# Fitting a minibinder to an XRE family transcriptional regulator

The starting design is a helical minibinder of 94 residues, set against an XRE family transcriptional regulator from Bacteroidales.

Target sequence: MKFCDYIRQHRESLGLAQKELAEVLSVDVPMYSRYERGQRPLKEEHIPILASKLKVDCGELRKMWIADKVLSVVNEEEDASDILNIVAENINDGKKSDYGN

Starting design: SEEKLLRIVDKLFEKMPQPENQAWIFENVFVPAALKVGGFTKEDEKELKKIVDDFKKDYDNKKLSKEERLKKMKKHFYKLVKLASRLKKRKEAQ

Backbone model:
């Protein structure tokens, strides 16, 4: 599942409008809509705020955000398929390393 | 290729300059990728353990500034990429 889809699905499950998320992130609604459509990457500083509003574990959301950023960097480099597979496996696994403090 | 992997490391440190992000990436992406290559001799296993142990030591070193810590951590990424590249070349020669 893409990071932006995860965010959207949790917002919808709580019955929250995009406006409510835009307000807590201090962005306008069109900008928040871009975050949810994957057209603009969320900033690291948004992650704790978003986790709190969406009632999801901040550590888990941060790991998903990191994985999304890694995939973006790897996709810019041709022929990196082994790394893509490992990142996808770790996103789907949901639990991560001893370093993930 | 090794060169592509080294560029990926550089970009990851540029885009995510936080030690905790790089620690997650090291443990959950780069170490598993190197292990997946396979073909470790006993000496290669010792080298991997040293790289991992040294990475942990530098990540945990509270006396280093954030910039110094990231610089040292990045060198361990390079060492891991170079080890993985040697393993891959050796396996392809078989």
């Amino acid at each position: 599942m893409k990071f932006c889809d995860y965010i959207r699905q949790h917002r919808e499950s709580l019955g929250l409008a995009q406006k409510e998320l835009a307000e807590v992130l201090s962005v306008d609604v069109p900008m928040y809509s871009r975050y949810e459509r994957g057209q603009r990457p969320l900033k690291e500083e948004h992650i704790p705020i978003l986790a709190s509003k969406l009632k999801v574990d901040c550590g888990e959301l941060r790991k998903m955000w990191i994985a999304d950023k890694v995939l973006s960097v790897v996709n810019e480099e041709e022929d990196a398929s082994d790394i893509l597979n490992i990142v996808a496996e770790n996103i789907n696994d949901g639990k991560k390393s001893d370093y993930g403090n | 290729s090794e060169e592509k992997l080294l560029r990926i490391v550089d970009k990851l440190f540029e885009k995510m300059p936080q030690p905790e992000n790089q620690a997650w990436i090291f443990e959950n992406v780069f170490v598993p990728a190197a292990l997946k290559v396979g073909g470790f001799t006993k000496e290669d296993e010792k080298e991997l353990k040293k790289i991992v142990d040294d990475f942990k030591k530098d990540y945990d070193n509270k006396k280093l500034s954030k910039e110094e810590r990231l610089k040292k951590m990045k060198k361990h990424f390079y060492k891991l990429v170079k080890l993985a590249s040697r393993l891959k070349k050796r396996k392809e020669a078989q």

Binder helix 1 lays Leu5, Ile8 and Leu12 against a nonpolar surface formed by target Val70, Val73, Val74 and Ile83, while its Arg7, Lys11 and Lys15 pair with target glutamates. After a loop, helix 2 runs from target Glu44 past target Ile66 to target Ile86 and Val87. Below, residues belong to the binder unless marked as the target's. All structures and outcomes here come from computation, and none from experiment.

## Helix 2 and the loop before it

The first mutant changes Ala33 to Met in helix 2, where the alanine only grazes target Ile86. Predicted binding is improved, and Met33 is carried forward. The methionine reaches target Ile83 and Leu84, and the binder shifts, bringing Trp24 against target Ile91. A longer nonpolar side chain probably fills space that a methyl group leaves empty.

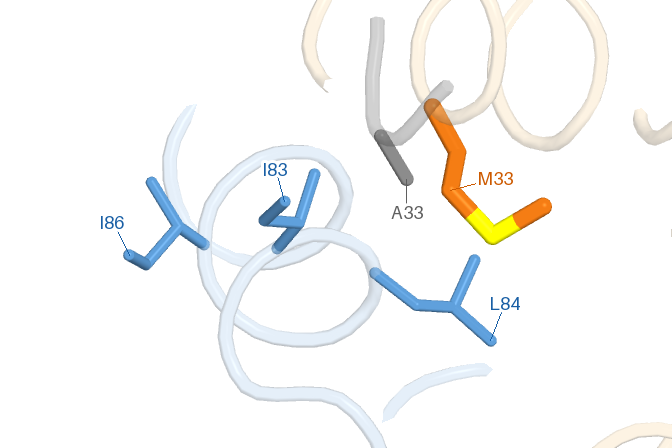
Ala33 to Met is shown with the old side chain in gray, the new one in orange, and target Ile83, Leu84 and Ile86 in blue. Throughout, dashed lines are the polar contacts of just the one model drawn; some don't hold up in repeat predictions, and the text doesn't count them.

The next mutant combines Arg7 to Lys, Gln18 to Asp, Asn21 to Asp and Gln22 to Phe. Arg7 forms a salt bridge with target Glu77, Gln18 brushes target Glu44, and Gln22 has no steady partner. Asn21 hydrogen-bonds to target Glu44 and Arg62 and rests on target Ile66. The result is a large predicted loss, with no reliable placement of the binder. Two new carboxylates near target Glu44 may be repelled, but no substitution is tested alone.

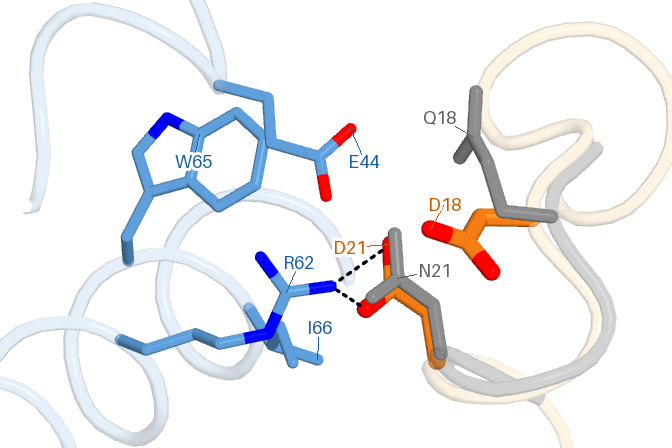
Asn21 to Asp and Gln18 to Asp appear beside target Glu44, Arg62, Trp65 and Ile66.

In the loop, Met16 to Trp replaces a side chain lying against target Trp65 and Lys69. This is computed to be strongly unfavorable, and no dependable complex emerges. The rigid indole may not fit where a flexible methionine does.

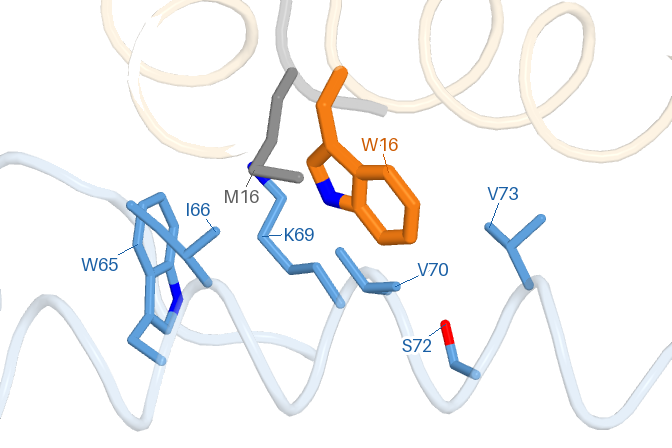
Met16 to Trp is drawn among target Trp65, Lys69, Val70 and Val73.

## Helices 2 and 4 and their surroundings

Asn21 to Asp now comes with Val29 to Ala, Val81 to Trp and Ser85 to Asp. In the best design so far, Asn21 bonds to target Glu44 and Arg62, Val29 touches target Leu84, and the two helix 4 residues make no lasting contact. Predicted binding is greatly improved, and all four substitutions are kept.

The binder shifts again. Asp21 forms a salt bridge with target Arg62, while Ala29 meets target Ile91 and hydrogen-bonds through its backbone to target Asn90. Trp81 covers target Ile83 and Leu84, and Asp85 also touches target Ile83. The new charge pair and the recruitment of helix 4 plausibly both help, though the credit belongs to the group. Asp21 is evidently acceptable in this company.

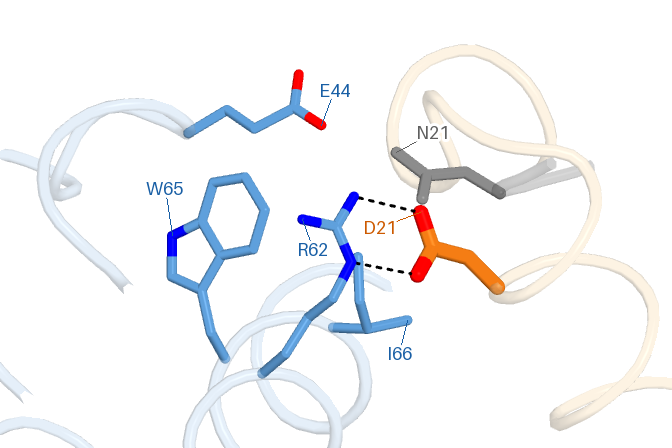
Asn21 to Asp is shown with target Glu44, Arg62, Trp65 and Ile66.

Another mutant carries Lys11 to His, Glu20 to Gln, Lys36 to Pro and Asp85 to Ser. Lys11 and Glu20 pair with target Glu77 and Arg62 respectively, Lys36 contacts target Ile86 and Asn90, and Asp85 rests on target Ile83. Predicted binding is sharply reduced, leaving the binder's position uncertain. Removing salt bridges could contribute, as could placing proline, which lacks a backbone amide hydrogen, in helix 2.

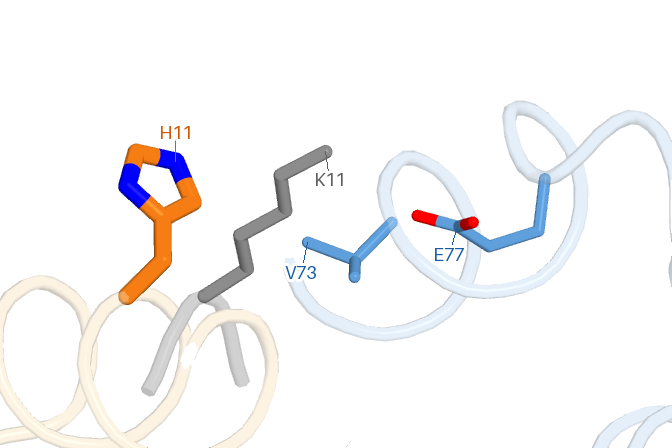
Lys11 to His is overlaid on the earlier design's pose, near target Val73 and Glu77.

Ala29 to Val restores the original residue at the contact with target Asn90 and Ile91. This single substitution brings a large predicted loss, and the model settles on no clear arrangement. Valine was accommodated earlier, so the shifted helix probably leaves too little room for a side chain that branches next to the backbone.

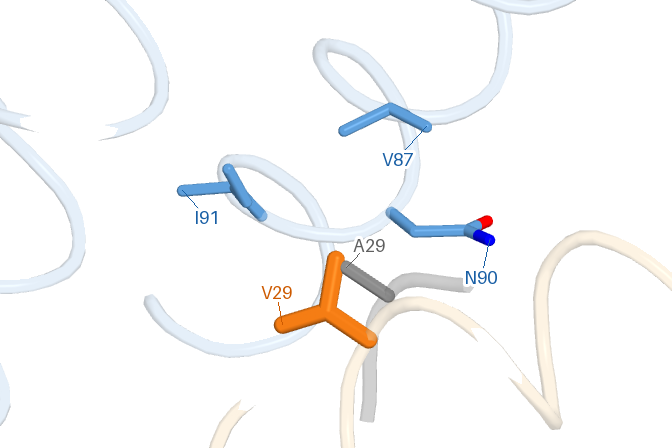
Ala29 to Val faces target Val87, Asn90 and Ile91.

Pro17 to Arg alters a loop residue that leans on target Glu44 and Trp65. The change is computed to be highly unfavorable, with no trustworthy structure to inspect. Proline may hold the loop in shape, or arginine may be repelled by nearby target Arg62 and Lys69.

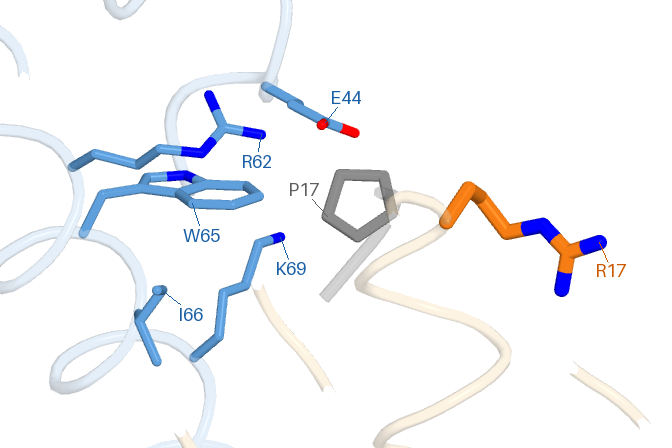
Pro17 to Arg appears with target Glu44, Arg62, Trp65 and Lys69.

Lys4 to Arg, Arg7 to Lys, Pro32 to Ile and Lys88 to Phe are made together. Lys4, Arg7 and Lys88 form salt bridges with target Asp79, Glu77 and Asp82 respectively, and Pro32 skims target Asn90. Predicted binding is greatly reduced, and the binder cannot be placed with confidence. Phenylalanine cannot keep a salt bridge, and replacing proline may reshape helix 2, but these effects cannot be separated.

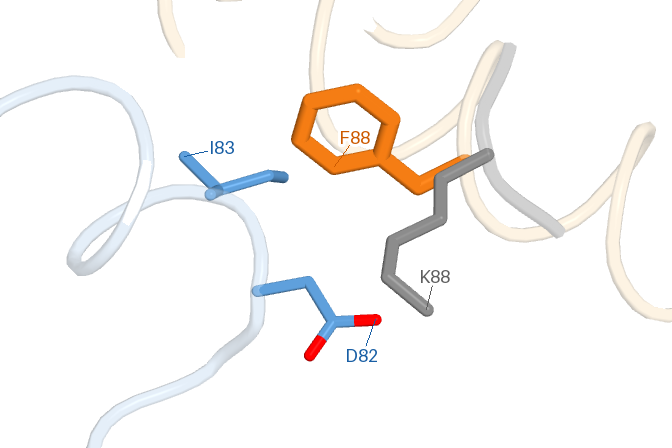
Lys88 to Phe is laid onto the earlier design's pose beside target Asp82 and Ile83.

The next mutant joins Gln18 to His, Phe30 to Ile and Pro32 to His. Gln18 hydrogen-bonds to target Glu44, Phe30 sits against target Val87, and Pro32 lies at the edge of target Asn90. A large predicted loss follows, without a credible bound arrangement. Both mutants that replace Pro32 fare badly, which suggests a structural role, although neither isolates it.

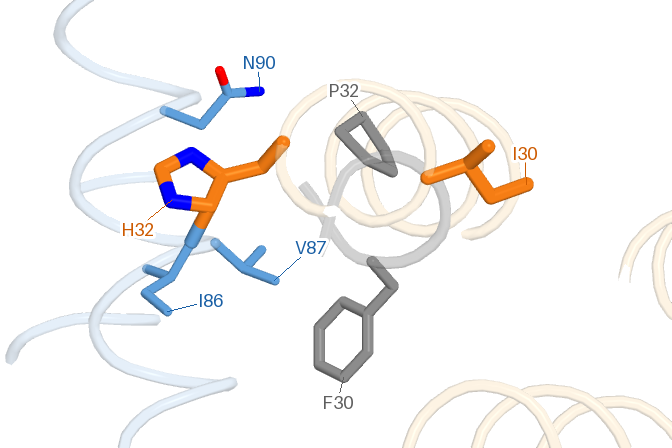
Pro32 to His and Phe30 to Ile are drawn with target Ile86, Val87 and Asn90.

## Helix 1 and the middle of helix 2

Leu12 to Ala, Lys15 to Gln and Gln18 to Asn each shorten a side chain. Leu12 touches target Val73, Lys15 lies along target Lys69 and Val73, and Gln18 bonds to target Glu44. The combination is computed to be very unfavorable. Gln15 still meets the target, but Ala12 scarcely reaches target Val70 and Val73, and Asn18 loses the hydrogen bond. The binder moves, and the salt bridges of Lys4 and Lys11 disappear. Lost nonpolar bulk at position 12 is a plausible contributor.

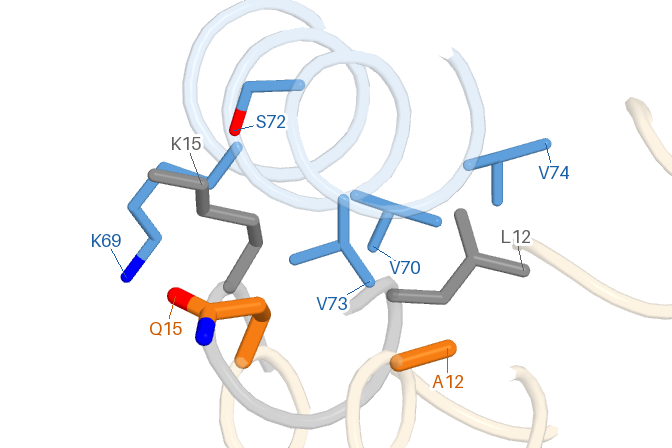
Lys15 to Gln and Leu12 to Ala are shown against target Lys69, Val70, Val73 and Val74.

Lys4 to Arg, Ile8 to Val and Ala29 to Arg come next. Lys4 pairs with target Asp79, Ile8 touches target Glu77, and Ala29 meets target Asn90 and Ile91. Predicted binding is much reduced. Arg4 trades the salt bridge for a hydrogen bond to the backbone of target Asp79, while Val8 and Arg29 keep the old partners. Pro17 and Trp24 lose some packing, but these modest changes do not clearly explain so large a loss.

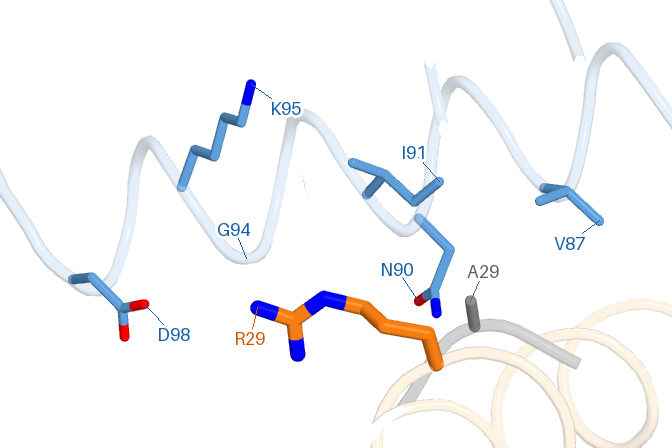
Ala29 to Arg is drawn with target residues including Val87, Asn90 and Ile91.

A further mutant has Leu12 to Met, Lys15 to Gln, Ile25 to Val and Lys88 to Arg. Leu12 and Lys15 share target Val73, Ile25 contacts target Ile66, Val70 and Ile91, and Lys88 contacts target Asp82 and Ile83. Predicted binding is essentially unchanged, so the best design so far stays. Met12 adds target Val70 and Gln15 preserves the lysine's contacts, whereas Val25 and Arg88 nearly lose touch. Gains and losses may cancel. Gln15 looks tolerable here, making it a less likely cause of the earlier loss.

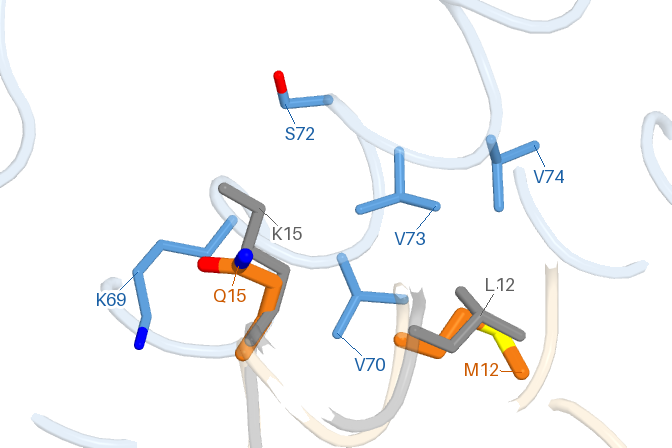
Lys15 to Gln and Leu12 to Met appear beside target Lys69, Val70, Val73 and Val74.

Leu12 to Phe is combined with Glu27 to Lys and Asn28 to Asp. Leu12 rests on target Val73, Glu27 has no steady target partner, and Asn28 just reaches target Asn90. This gives a predicted gain, and all three are carried forward. Phe12 spans target Val70, Val73, Val74 and Leu84, while Lys27 and Asp28 add no contacts and Pro17 loosens its hold. The ring filling a nonpolar patch is the likeliest reason, though the charge changes may also matter.

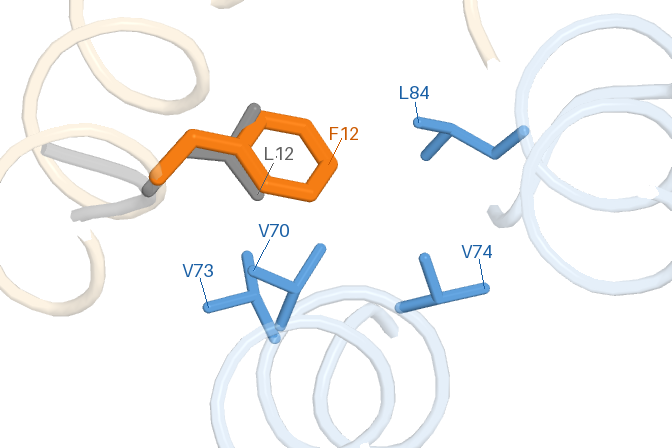
Leu12 to Phe is shown among target Val70, Val73, Val74 and Leu84.

## Around the binder's tryptophans

Lys15 to Ile, Ala29 to Phe and Trp81 to Leu affect three helices. Lys15 lies across target Lys69, Val70 and Val73, Ala29 meets target Asn90 and Ile91, and Trp81 covers target Ile83 and Leu84. Predicted binding is reduced. Ile15 and Phe29 retain the old partners, but Leu81 reaches only target Ile83, and Met16, Gln18 and Trp24 each give up a contact. Less coverage at position 81 or added bulk at position 29 could be responsible.

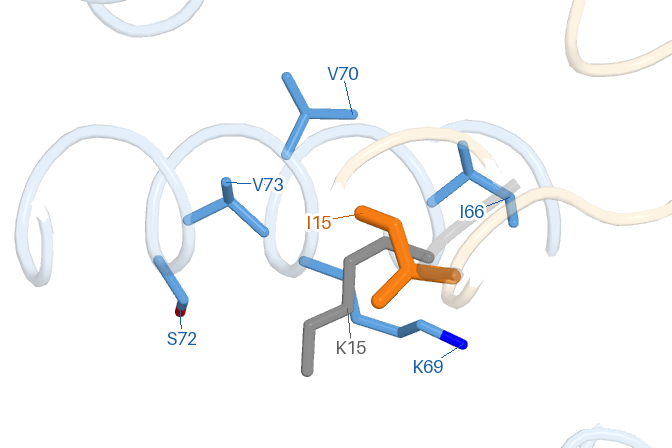
Lys15 to Ile is drawn with target Ile66, Lys69, Val70 and Val73.

Pro17 to Leu, Trp24 to Leu and Asp85 to Ala form another mutant. Pro17 now touches the target only lightly, Trp24 lies over target Lys63, Ile66 and Ala67, and Asp85 meets target Ile83. Together they are computed to be strongly unfavorable, and no reliable complex results. Leucine probably cannot cover the same surface as the indole at position 24, though the loop proline was also sensitive when replaced alone.

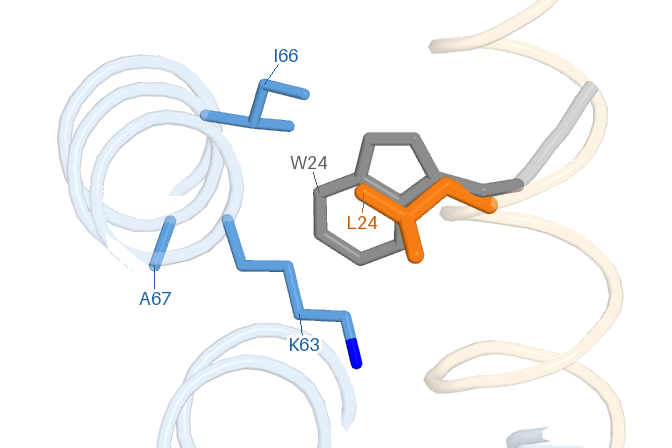
Trp24 to Leu appears against target Lys63, Ile66 and Ala67.

Trp81 to Asp changes only the helix 4 residue covering target Ile83 and Leu84. The predicted loss is large, and the bound arrangement becomes uncertain. A short, charged side chain would both forfeit the packing and be costly to bury against these nonpolar residues.

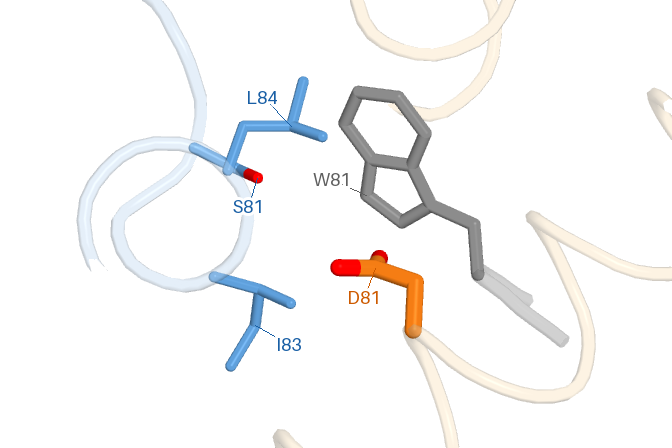
Trp81 to Asp is shown with target Ser81, Ile83 and Leu84.

## The interface as a whole

The best design overall differs from the start by Phe12, Asp21, Lys27, Asp28, Ala29, Met33, Trp81 and Asp85. Its predicted binding is greatly improved, and its interface is modelled with confidence.

Final design: SEEKLLRIVDKFFEKMPQPEDQAWIFKDAFVPMALKVGGFTKEDEKELKKIVDDFKKDYDNKKLSKEERLKKMKKHFYKLWKLADRLKKRKEAQ

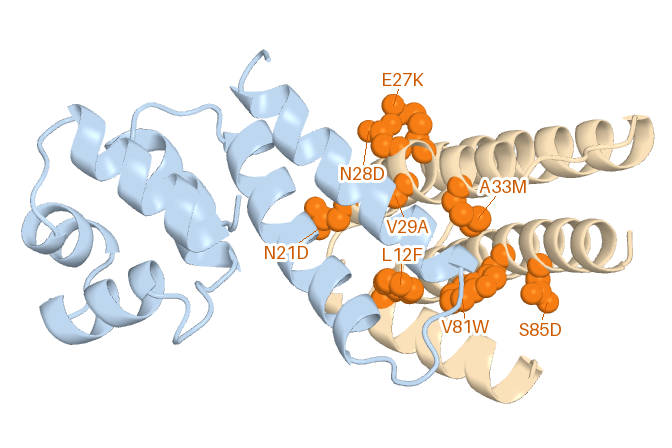
The final complex has the target in pale blue and the binder in pale orange, with side chains that differ from the start as orange spheres.

The predictions favor broad nonpolar coverage of the target's helices. That means an aromatic ring at binder position 12 for target Val70, Val73 and Val74, methionine at 33 for target Ile83, Ile86 and Val87, and tryptophan at 81 for target Ile83 and Leu84. Trp24 and Ile25 extend this surface over target Ile66, and alanine suits position 29. Single substitutions support the choices at 29, 33 and 81, while the others rest on combined changes.

Around this core, the favored design matches charges, with Asp21 facing target Arg62 and basic residues at 4, 7 and 11 facing target Asp79 and Glu77. The predictions argue against aspartate at 81, valine at 29 once the binder has shifted, tryptophan at 16 and replacement of Pro17. Less directly, they also disfavor replacing Pro32 or shrinking the side chains at 12 and 24.